Interviewer: The target is a YbaB/EbfC DNA-binding family protein from Micromonosporaceae, with the sequence MWSDEAALDAAARRLDDWEAGFADRAQRARSLAARMRKLTGTAQSPDRSITATVDSSGRLLDLRLDESTRQHSAAQTARQVLATTRAAHADLLRQVTDATRDTLGDDPAGQAVIDAYRPGPGGTGA

The starting antibody Fv, numbered sequentially along each chain, is VH: QVQLQQSGTELVMPGASVKMSCKASGYTFTSRVMHWVKQRPGQGLEWIGSILPKNGRTSHNEKFKGKATLTVDESSSTAYMQLSSLTSEDSAVYFCSRFSSGGSAMDYWGQGTSVTVSS VL: DIVLTQSPAILSVSPGERVSFSCRASQNILGNLHWYQQRTNESPRLIIKYASTSFSGIPSRFSGSGSGTDFTLSINSVESEDIADYYCQQAVVLPLTFGGGTKLELK

Here is the predicted structure of the unmutated complex.
Amino acid sequence: MWSDEAALDAAARRLDDWEAGFADRAQRARSLAARMRKLTGTAQSPDRSITATVDSSGRLLDLRLDESTRQHSAAQTARQVLATTRAAHADLLRQVTDATRDTLGDDPAGQAVIDAYRPGPGGTGA
Amino acid sequence: QVQLQQSGTELVMPGASVKMSCKASGYTFTSRVMHWVKQRPGQGLEWIGSILPKNGRTSHNEKFKGKATLTVDESSSTAYMQLSSLTSEDSAVYFCSRFSSGGSAMDYWGQGTSVTVSS
Amino acid sequence: DIVLTQSPAILSVSPGERVSFSCRASQNILGNLHWYQQRTNESPRLIIKYASTSFSGIPSRFSGSGSGTDFTLSINSVESEDIADYYCQQAVVLPLTFGGGTKLELK
């Protein structure tokens, strides 16, 4: 029965921490939202002839093609642009994941944020 | 089994007060925040306030400060809400609910207490 | 206060259809959004917590998605037992707030 007393003490302290952390969670949400609006994802093709940048909503913000792309067919260049853009989205996801974990730690709300940036069926960018 | 059992239907006069109960069983009563939620007939859900059973701390929706008083009795694992100065606006079903462990979802709800304010 | 706006107010569907419920928050709440089902004359019942995590015992046809300000609850094949009101709720800023609800009904 003293183990029950210790569990009750831990539970009570945890509830007090939750109450105090309520304002902290709100501040973390505001801070993460502000940080995420500023993120961009960027990537280069393996030969560095193509650089793609996506904004925080996942839209293509910038695309740079070097003159060296003239050595490839239009179809090859198009494939490289698509691959580089996917890599830029992966870079954005990595940054979102890092920012979310830095700000929220193990908070279960963080996984929904990360999942919203994950590609694939049913997944959508923010 | 977690259960929140609420007190029965109340028919009261305008200007009176009513005190309803929410008895918890199947979990450690002091381990979870208890909430009170109002639902007027045919309408949505409105949070009234919350209480931390271990220390009696409360948090209220500003709309219900002065209207609702939240208390607990640890020995009976029962939360109480008293509504004062009743008007027809207070006619509603009132639910108690608790937060999930380590979270903020309301995972179990009482069956509701209906309050009707009539002249 | 964080306002949660649910749309539409009423969804009319036939059994077996896919349906989606929208909840939009007035401020970024990250993944701090919970969904409840309330059948006529019953208490609310938690179905999705933290935007996308199914609560224990909830049929797999229910799913949730979204973060930030835009959230979606989906039922991939509506059954007659799903006829209810659906509410979203946030718990990141006091006061705790619910959306106005969406009523799901059969055509």
């Amino acid at each position: 029965m003293w183990s029950d007393e210790a569990a009750l003490d831990a539970a009570a302290r945890r509830l007090d921490d939750w109450e105090a952390g309520f304002a902290d969670r709100a501040q973390r949400a505001r801070s993460l939202a502000a940080r995420m609006r500023k993120l961009t994802g960027t990537a280069q093709s393996p030969d560095r002839s193509i650089t793609a940048t996506v904004d925080s909503s996942g839209r293509l913000l910038d695309l740079r093609l070097d003159e060296s792309t003239r050595q490839h067919s239009a179809a090859q260049t198009a494939r490289q642009v698509l691959a580089t853009t996917r890599a830029a989205h992966a870079d954005l996801l990595r940054q979102v994941t890092d920012a979310t974990r830095d700000t929220l730690g193990d908070d279960p709300a963080g996984q929904a944020v990360i999942d919203a940036y994950r590609p694939g069926p049913g997944g959508t960018g923010a | 089994q977690v259960q929140l059992q609420q007190s029965g239907t109340e028919l009261v006069m305008p200007g009176a007060s009513v005190k309803m109960s929410c008895k918890a069983s199947g979990y450690t009563f002091t381990s979870r925040v208890m909430h009170w939620v109002k639902q007027r007939p045919g309408q949505g859900l409105e949070w009234i306030g919350s209480i931390l059973p271990k220390n009696g701390r409360t948090s209220h929706n500003e709309k219900f400060k002065g209207k609702a008083t939240l208390t607990v009795d640890e020995s009976s694992s029962t939360a109480y809400m008293q509504l004062s100065s009743l008007t027809s606006e207070d006619s509603a079903v009132y639910f108690c609910s608790r937060f999930s462990s380590g979270g903020s979802a309301m995972d179990y709800w009482g069956q509701g207490t209906s309050v009707t304010v009539s002249s | 206060d964080i306002v949660l706006t649910q749309s539409p107010a009423i969804l009319s569907v036939s059994p077996g259809e896919r349906v989606s419920f929208s909840c939009r928050a007035s401020q970024n709440i990250l993944g701090n959004l919970h969904w409840y089902q309330q059948r006529t004359n019953e208490s609310p019942r938690l179905i999705i917590k933290y935007a996308s995590t199914s609560f224990s015992g909830i049929p797999s046809r229910f799913s949730g998605s979204g973060s930030g300000t835009d959230f979606t609850l989906s039922i991939n094949s509506v059954e007659s037992e799903d006829i209810a009101d659906y509410y979203c709720q946030q718990a990141v800023v006091l006061p705790l707030t619910f959306g106005g609800g969406t009523k799901l009904e059969l055509k």

Designer: All structures and binding changes here are computed predictions, unconfirmed by measurement.

Interviewer: The first candidate combines VH Leu52Ala and Arg57Ile. What do the old residues touch?

Designer: Both sit in CDR-H2, where Leu52 packs against target Leu15 and Arg57 forms a salt bridge with target Glu19. The pair is expected to reduce affinity, and no reliable binding pose emerges. Shortening a hydrophobic side chain and removing a complementary charge could each contribute.

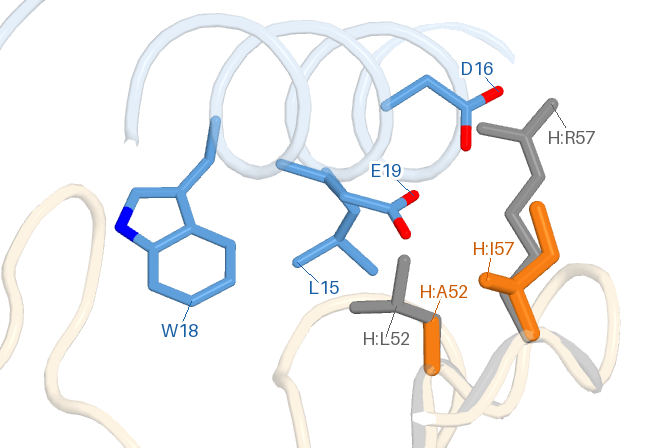
VH Leu52Ala and Arg57Ile are overlaid on the parent's pose near target Leu15 and Glu19, with old side chains gray, new ones orange and target residues blue. Each close-up shows one of several predicted models, with close polar atoms joined by dashes; a bond that most other predictions lack is treated as absent in the text.

Interviewer: What about VH Leu52Trp with VL Gly31Ile?

Designer: Leu52 rests on target Leu15, while Gly31, in CDR-L1, grazes target Ala109, Ala112 and Val113. This candidate is less likely to bind, by the model, and its placement is uncertain. Both substitutions add bulk, perhaps more than fits.

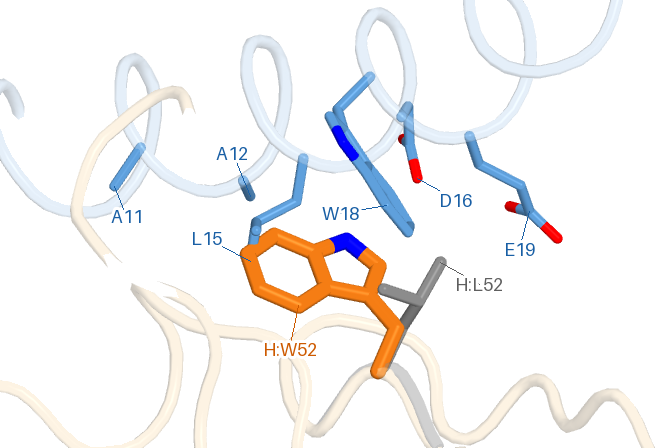
VH Leu52Trp is overlaid on the parent's pose near target Ala12, Leu15 and Trp18.

Interviewer: And VH Gly103Arg with VL Leu30Thr?

Designer: Gly103, in CDR-H3, has no lasting contact, whereas Leu30, in CDR-L1, nestles against target Ala29, Leu32, Leu104 and Val113. The combination is predicted to be damaging, leaving no dependable pose. Threonine may cover that hydrophobic patch poorly, or the arginine may crowd its loop.

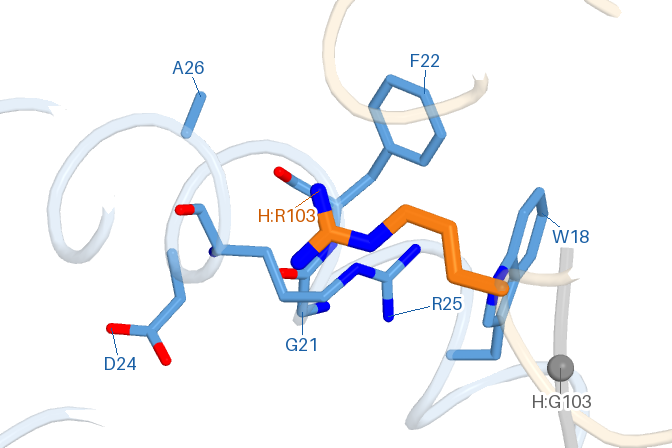
VH Gly103Arg is overlaid on the parent's pose near target Phe22, Asp24 and Arg25.

Interviewer: How do VH Arg57Lys and VL Tyr50Phe fare?

Designer: Arg57 pairs with target Glu19, and Tyr50, in CDR-L2, lies against target Pro108 and Ala109. The modelled interface deteriorates, with no clear docking arrangement. Charge and aromatic ring both survive, so arginine's hydrogen-bonding geometry or tyrosine's hydroxyl might matter, but the contacts don't settle it.

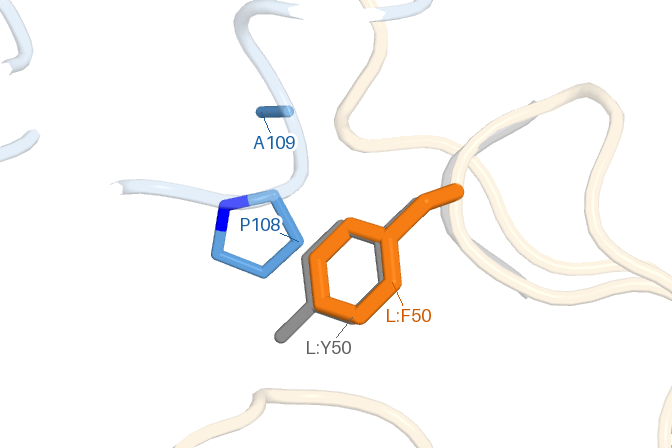
VL Tyr50Phe is overlaid on the parent's pose beside target Pro108 and Ala109.

Interviewer: Next come VL Gly31Ala and Ser52Pro.

Designer: Gly31 skims target Ala109, Ala112 and Val113, and Ser52, in CDR-L2, brushes target Ala112 and Asp115. Affinity is expected to fall, and the model cannot place the antibody with confidence. Even a methyl group may be awkward at position 31, or proline may distort CDR-L2.

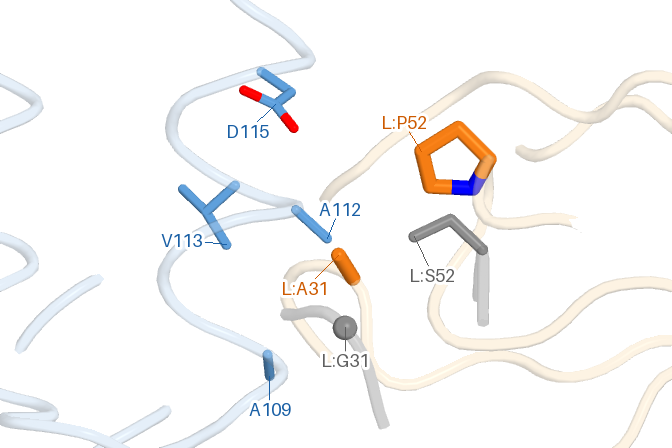
VL Gly31Ala and Ser52Pro are shown with target Ala109, Ala112, Val113 and Asp115.

Interviewer: What happens with VH Thr30Asn and VL Ala51Arg?

Designer: Thr30, in CDR-H1, only just reaches target Leu15, and Ala51 makes similarly light contact with target Ala112. Binding becomes less likely, by the model, and no convincing complex forms. Arginine may be too large for the alanine's place, though such faint contacts explain little.

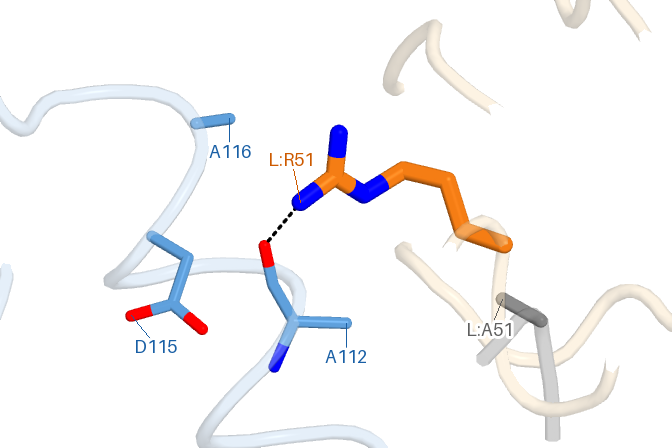
VL Ala51Arg is shown with target Ala112, Asp115 and Ala116.

Interviewer: Over in CDR-L3, what about VL Val93Ala with Leu94Tyr?

Designer: Val93 grazes target Phe22 and Ala26, while Leu94 packs against that same phenylalanine. Together the substitutions are predicted to be damaging, and the pose is unresolved. A flat, longer tyrosine may not reproduce leucine's fit, or trimming the valine may loosen the loop.

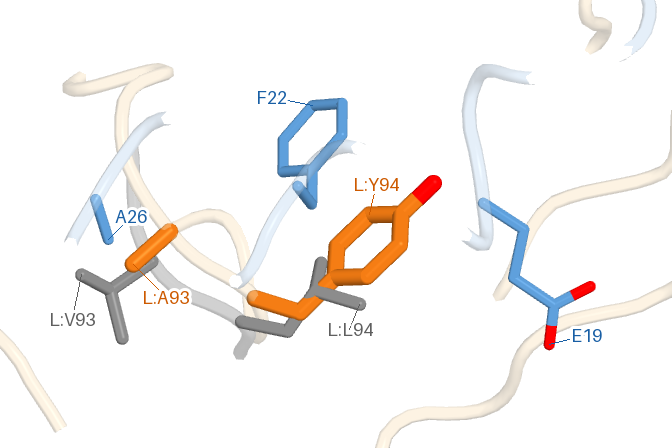
VL Val93Ala and Leu94Tyr are shown with target Glu19, Phe22 and Ala26.

Interviewer: And VL Leu94Ser alongside VH Thr28Ser?

Designer: Leu94 leans on target Phe22, and Thr28, in CDR-H1, has no consistent partner. The modelled interface deteriorates, without a trustworthy pose. Since both a larger and a smaller residue at 94 accompany losses, leucine's shape probably suits Phe22, though neither candidate isolates it.

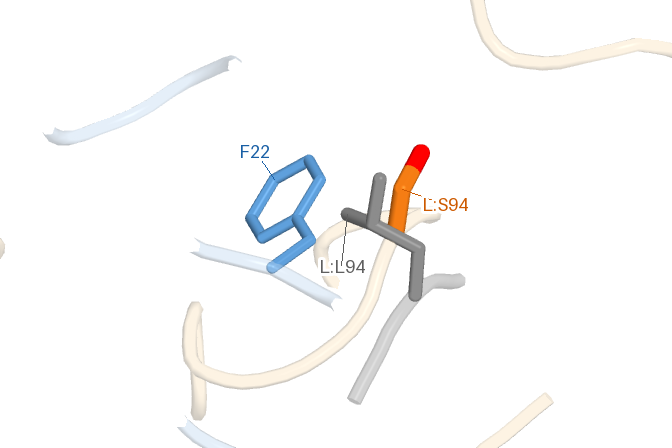
VL Leu94Ser is shown beside target Phe22.

Interviewer: What about VH Ser50Thr with VL Ser52Asn?

Designer: VH Ser50, in CDR-H2, makes no regular contact, and VL Ser52 brushes target Ala112 and Asp115. The pair is expected to enhance affinity, so this candidate becomes the parent. Thr50 now packs against target Trp18, and Asn52 hydrogen-bonds to target Asp115. VL Gly31 also gains a backbone-to-backbone hydrogen bond with target Ala109, while VH Arg57 loses its salt bridge to target Glu19. Threonine's extra methyl and asparagine's longer reach plausibly close small gaps, but their shares cannot be separated.

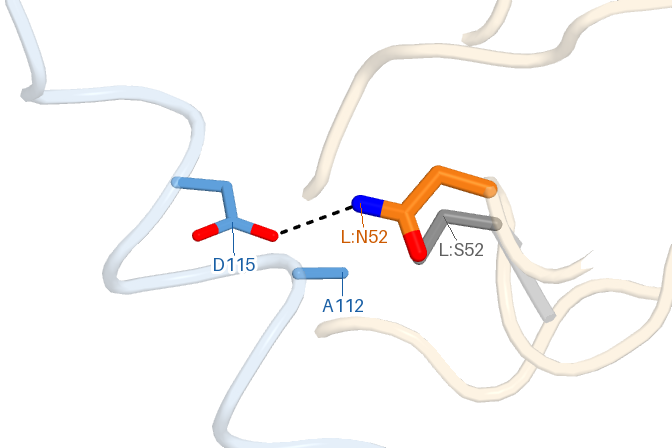
VL Ser52Asn is shown with target Ala112 and Asp115.

Interviewer: On that parent, how do VL Gly31Ser and Val92Thr do?

Designer: Gly31 has its backbone bond to target Ala109, and Val92, in CDR-L3, packs against target Arg25 and Ala26. This candidate is far less likely to bind, by the model, and has no settled pose. Isoleucine, alanine and serine at 31 all accompany losses, suggesting little room for a side chain. Threonine's hydroxyl could also spoil valine's nonpolar contact.

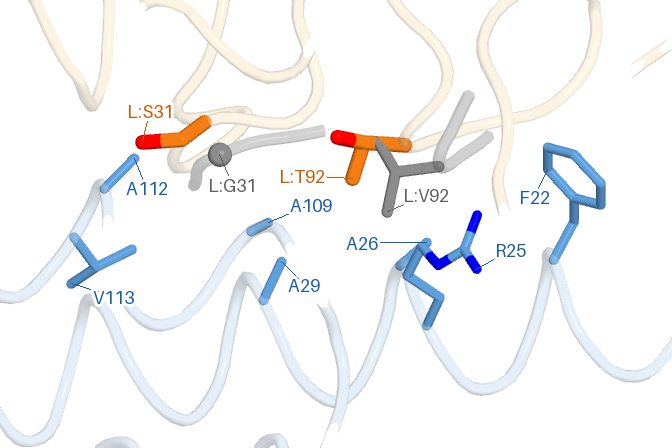
VL Gly31Ser and Val92Thr are shown with target Arg25, Ala26, Ala109 and neighbouring residues.

Interviewer: Then VH Thr30His with VL Asn32Trp?

Designer: Thr30 grazes target Leu15, and Asn32, in CDR-L1, lightly touches target Asp107 and Ala109. The modelled interface improves greatly, and both substitutions pass into the new parent. Trp32 packs against target Arg25, Leu104, Asp107 and Ala109, whereas His30 has no stable contact. VL Asn52 adds packing on target Ala112, and the VL Ala91 backbone hydrogen-bonds to target Arg25, although Gly31's backbone bond disappears. The broad indole probably fills space between two stretches of the target, but a contribution from histidine cannot be excluded.

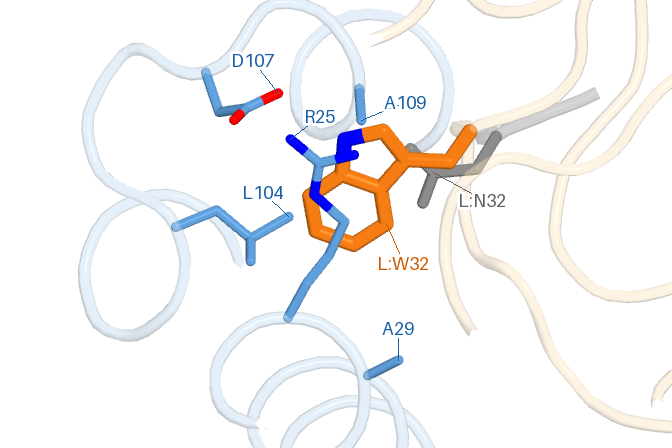
VL Asn32Trp is shown with target Arg25, Ala29, Leu104, Asp107 and Ala109.

Interviewer: What about VL Leu30Asp with Trp32Asn?

Designer: Leu30 covers target Ala29, Leu32, Leu104 and Val113, and Trp32 spans target Arg25, Leu104, Asp107 and Ala109. The pair is expected to reduce affinity sharply, and no credible pose remains. It removes the indole and puts a charge against a hydrophobic patch, and either could be costly.

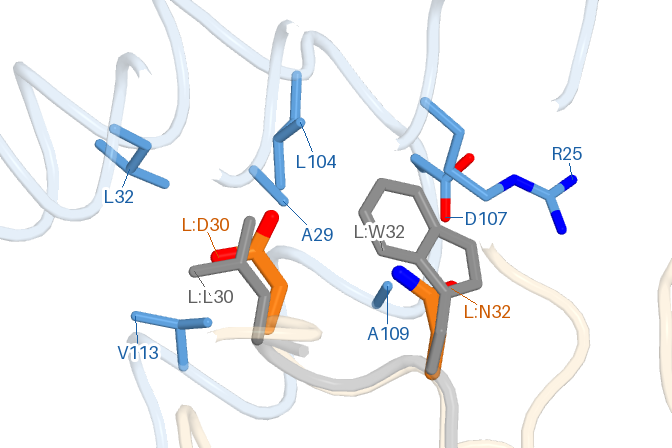
VL Leu30Asp and Trp32Asn are overlaid on the parent's pose near target Arg25, Leu32, Leu104 and Val113.

Interviewer: And VL Asn52Trp with Val92Gln?

Designer: Asn52 touches target Ala112 and hydrogen-bonds to target Asp115, while Val92 rests against target Arg25. These substitutions are predicted to be severely damaging, with the binding mode left uncertain. Tryptophan is unlikely to preserve asparagine's hydrogen-bond geometry. Glutamine, like threonine earlier, adds polarity where a compact nonpolar residue may fit better.

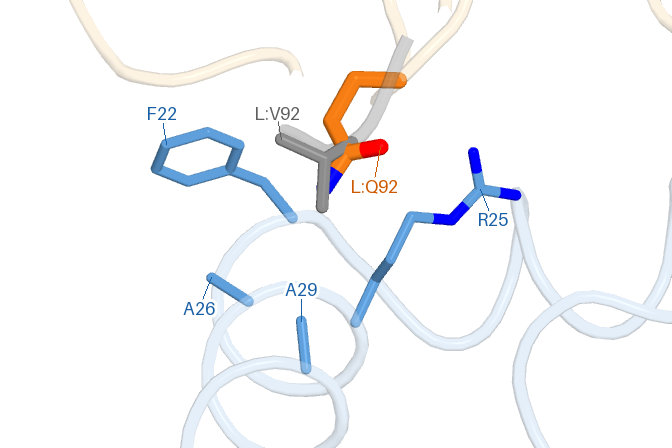
VL Val92Gln is shown with target Phe22, Arg25, Ala26 and Ala29.

Interviewer: How about VH Lys54Gly with VL Leu30Glu?

Designer: Lys54, in CDR-H2, has no persistent contact in this parent, and Leu30 occupies the patch around target Leu32 and Leu104. The modelled interface deteriorates badly, and no firm pose is found. Threonine, aspartate and glutamate at VL 30 all accompany losses, which points to a need for hydrophobic bulk, though glycine could also loosen CDR-H2.

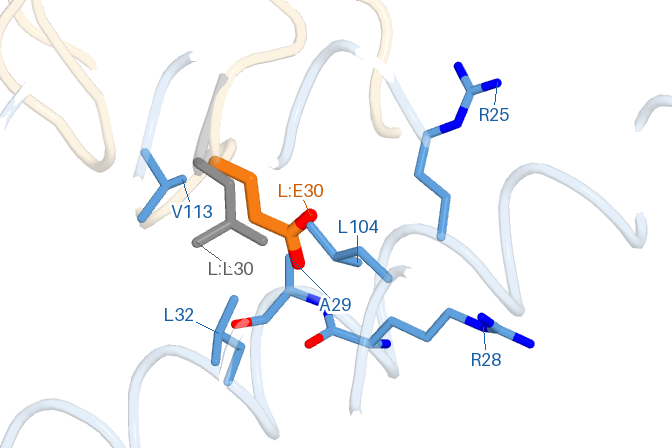
VL Leu30Glu is overlaid on the parent's pose near target Ala29, Leu32, Leu104 and Val113.

Interviewer: Which design comes out best overall?

Designer: The one carrying VH Thr30His and Ser50Thr with VL Asn32Trp and Ser52Asn. It is far more likely to bind than the starting antibody, by the model, although its predicted interface is only moderately confident. Its sequence is VH: QVQLQQSGTELVMPGASVKMSCKASGYTFHSRVMHWVKQRPGQGLEWIGTILPKNGRTSHNEKFKGKATLTVDESSSTAYMQLSSLTSEDSAVYFCSRFSSGGSAMDYWGQGTSVTVSS VL: DIVLTQSPAILSVSPGERVSFSCRASQNILGWLHWYQQRTNESPRLIIKYANTSFSGIPSRFSGSGSGTDFTLSINSVESEDIADYYCQQAVVLPLTFGGGTKLELK

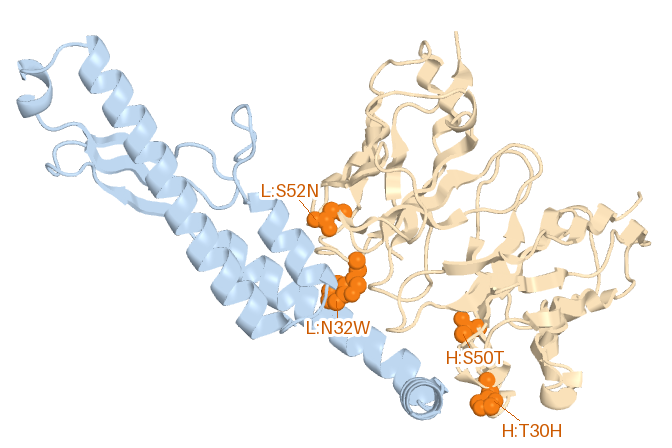
The whole final complex is shown with the target pale blue, the binder pale orange and side chains differing from the start as orange spheres.

Interviewer: So what does this target want from a binder?

Designer: The predictions favor close packing around target Trp18 and Phe22. VH His35, Trp47 and Thr50 meet the tryptophan, VL Leu96 meets the phenylalanine, and VH Phe99 and VL Leu94 touch both. They also favor a leucine at VL 30 for the hydrophobic patch, a large aromatic at VL 32 between target Arg25 and Leu104, valine at VL 92 against Arg25, and tyrosine at VL 50 over target Pro108 and Ala109.

The acidic residues get polar partners. VL Asn52 hydrogen-bonds to target Asp115, VH Ser59 does so to target Glu19, and VH Arg57 now forms its salt bridge with target Asp16.

The predictions argue against polar or charged replacements for VL Leu30, Leu94 and Val92, any side chain at VL 31, and proline or a bulky ring at VL 52. Because every substitution comes with a partner, each single-position preference remains an inference.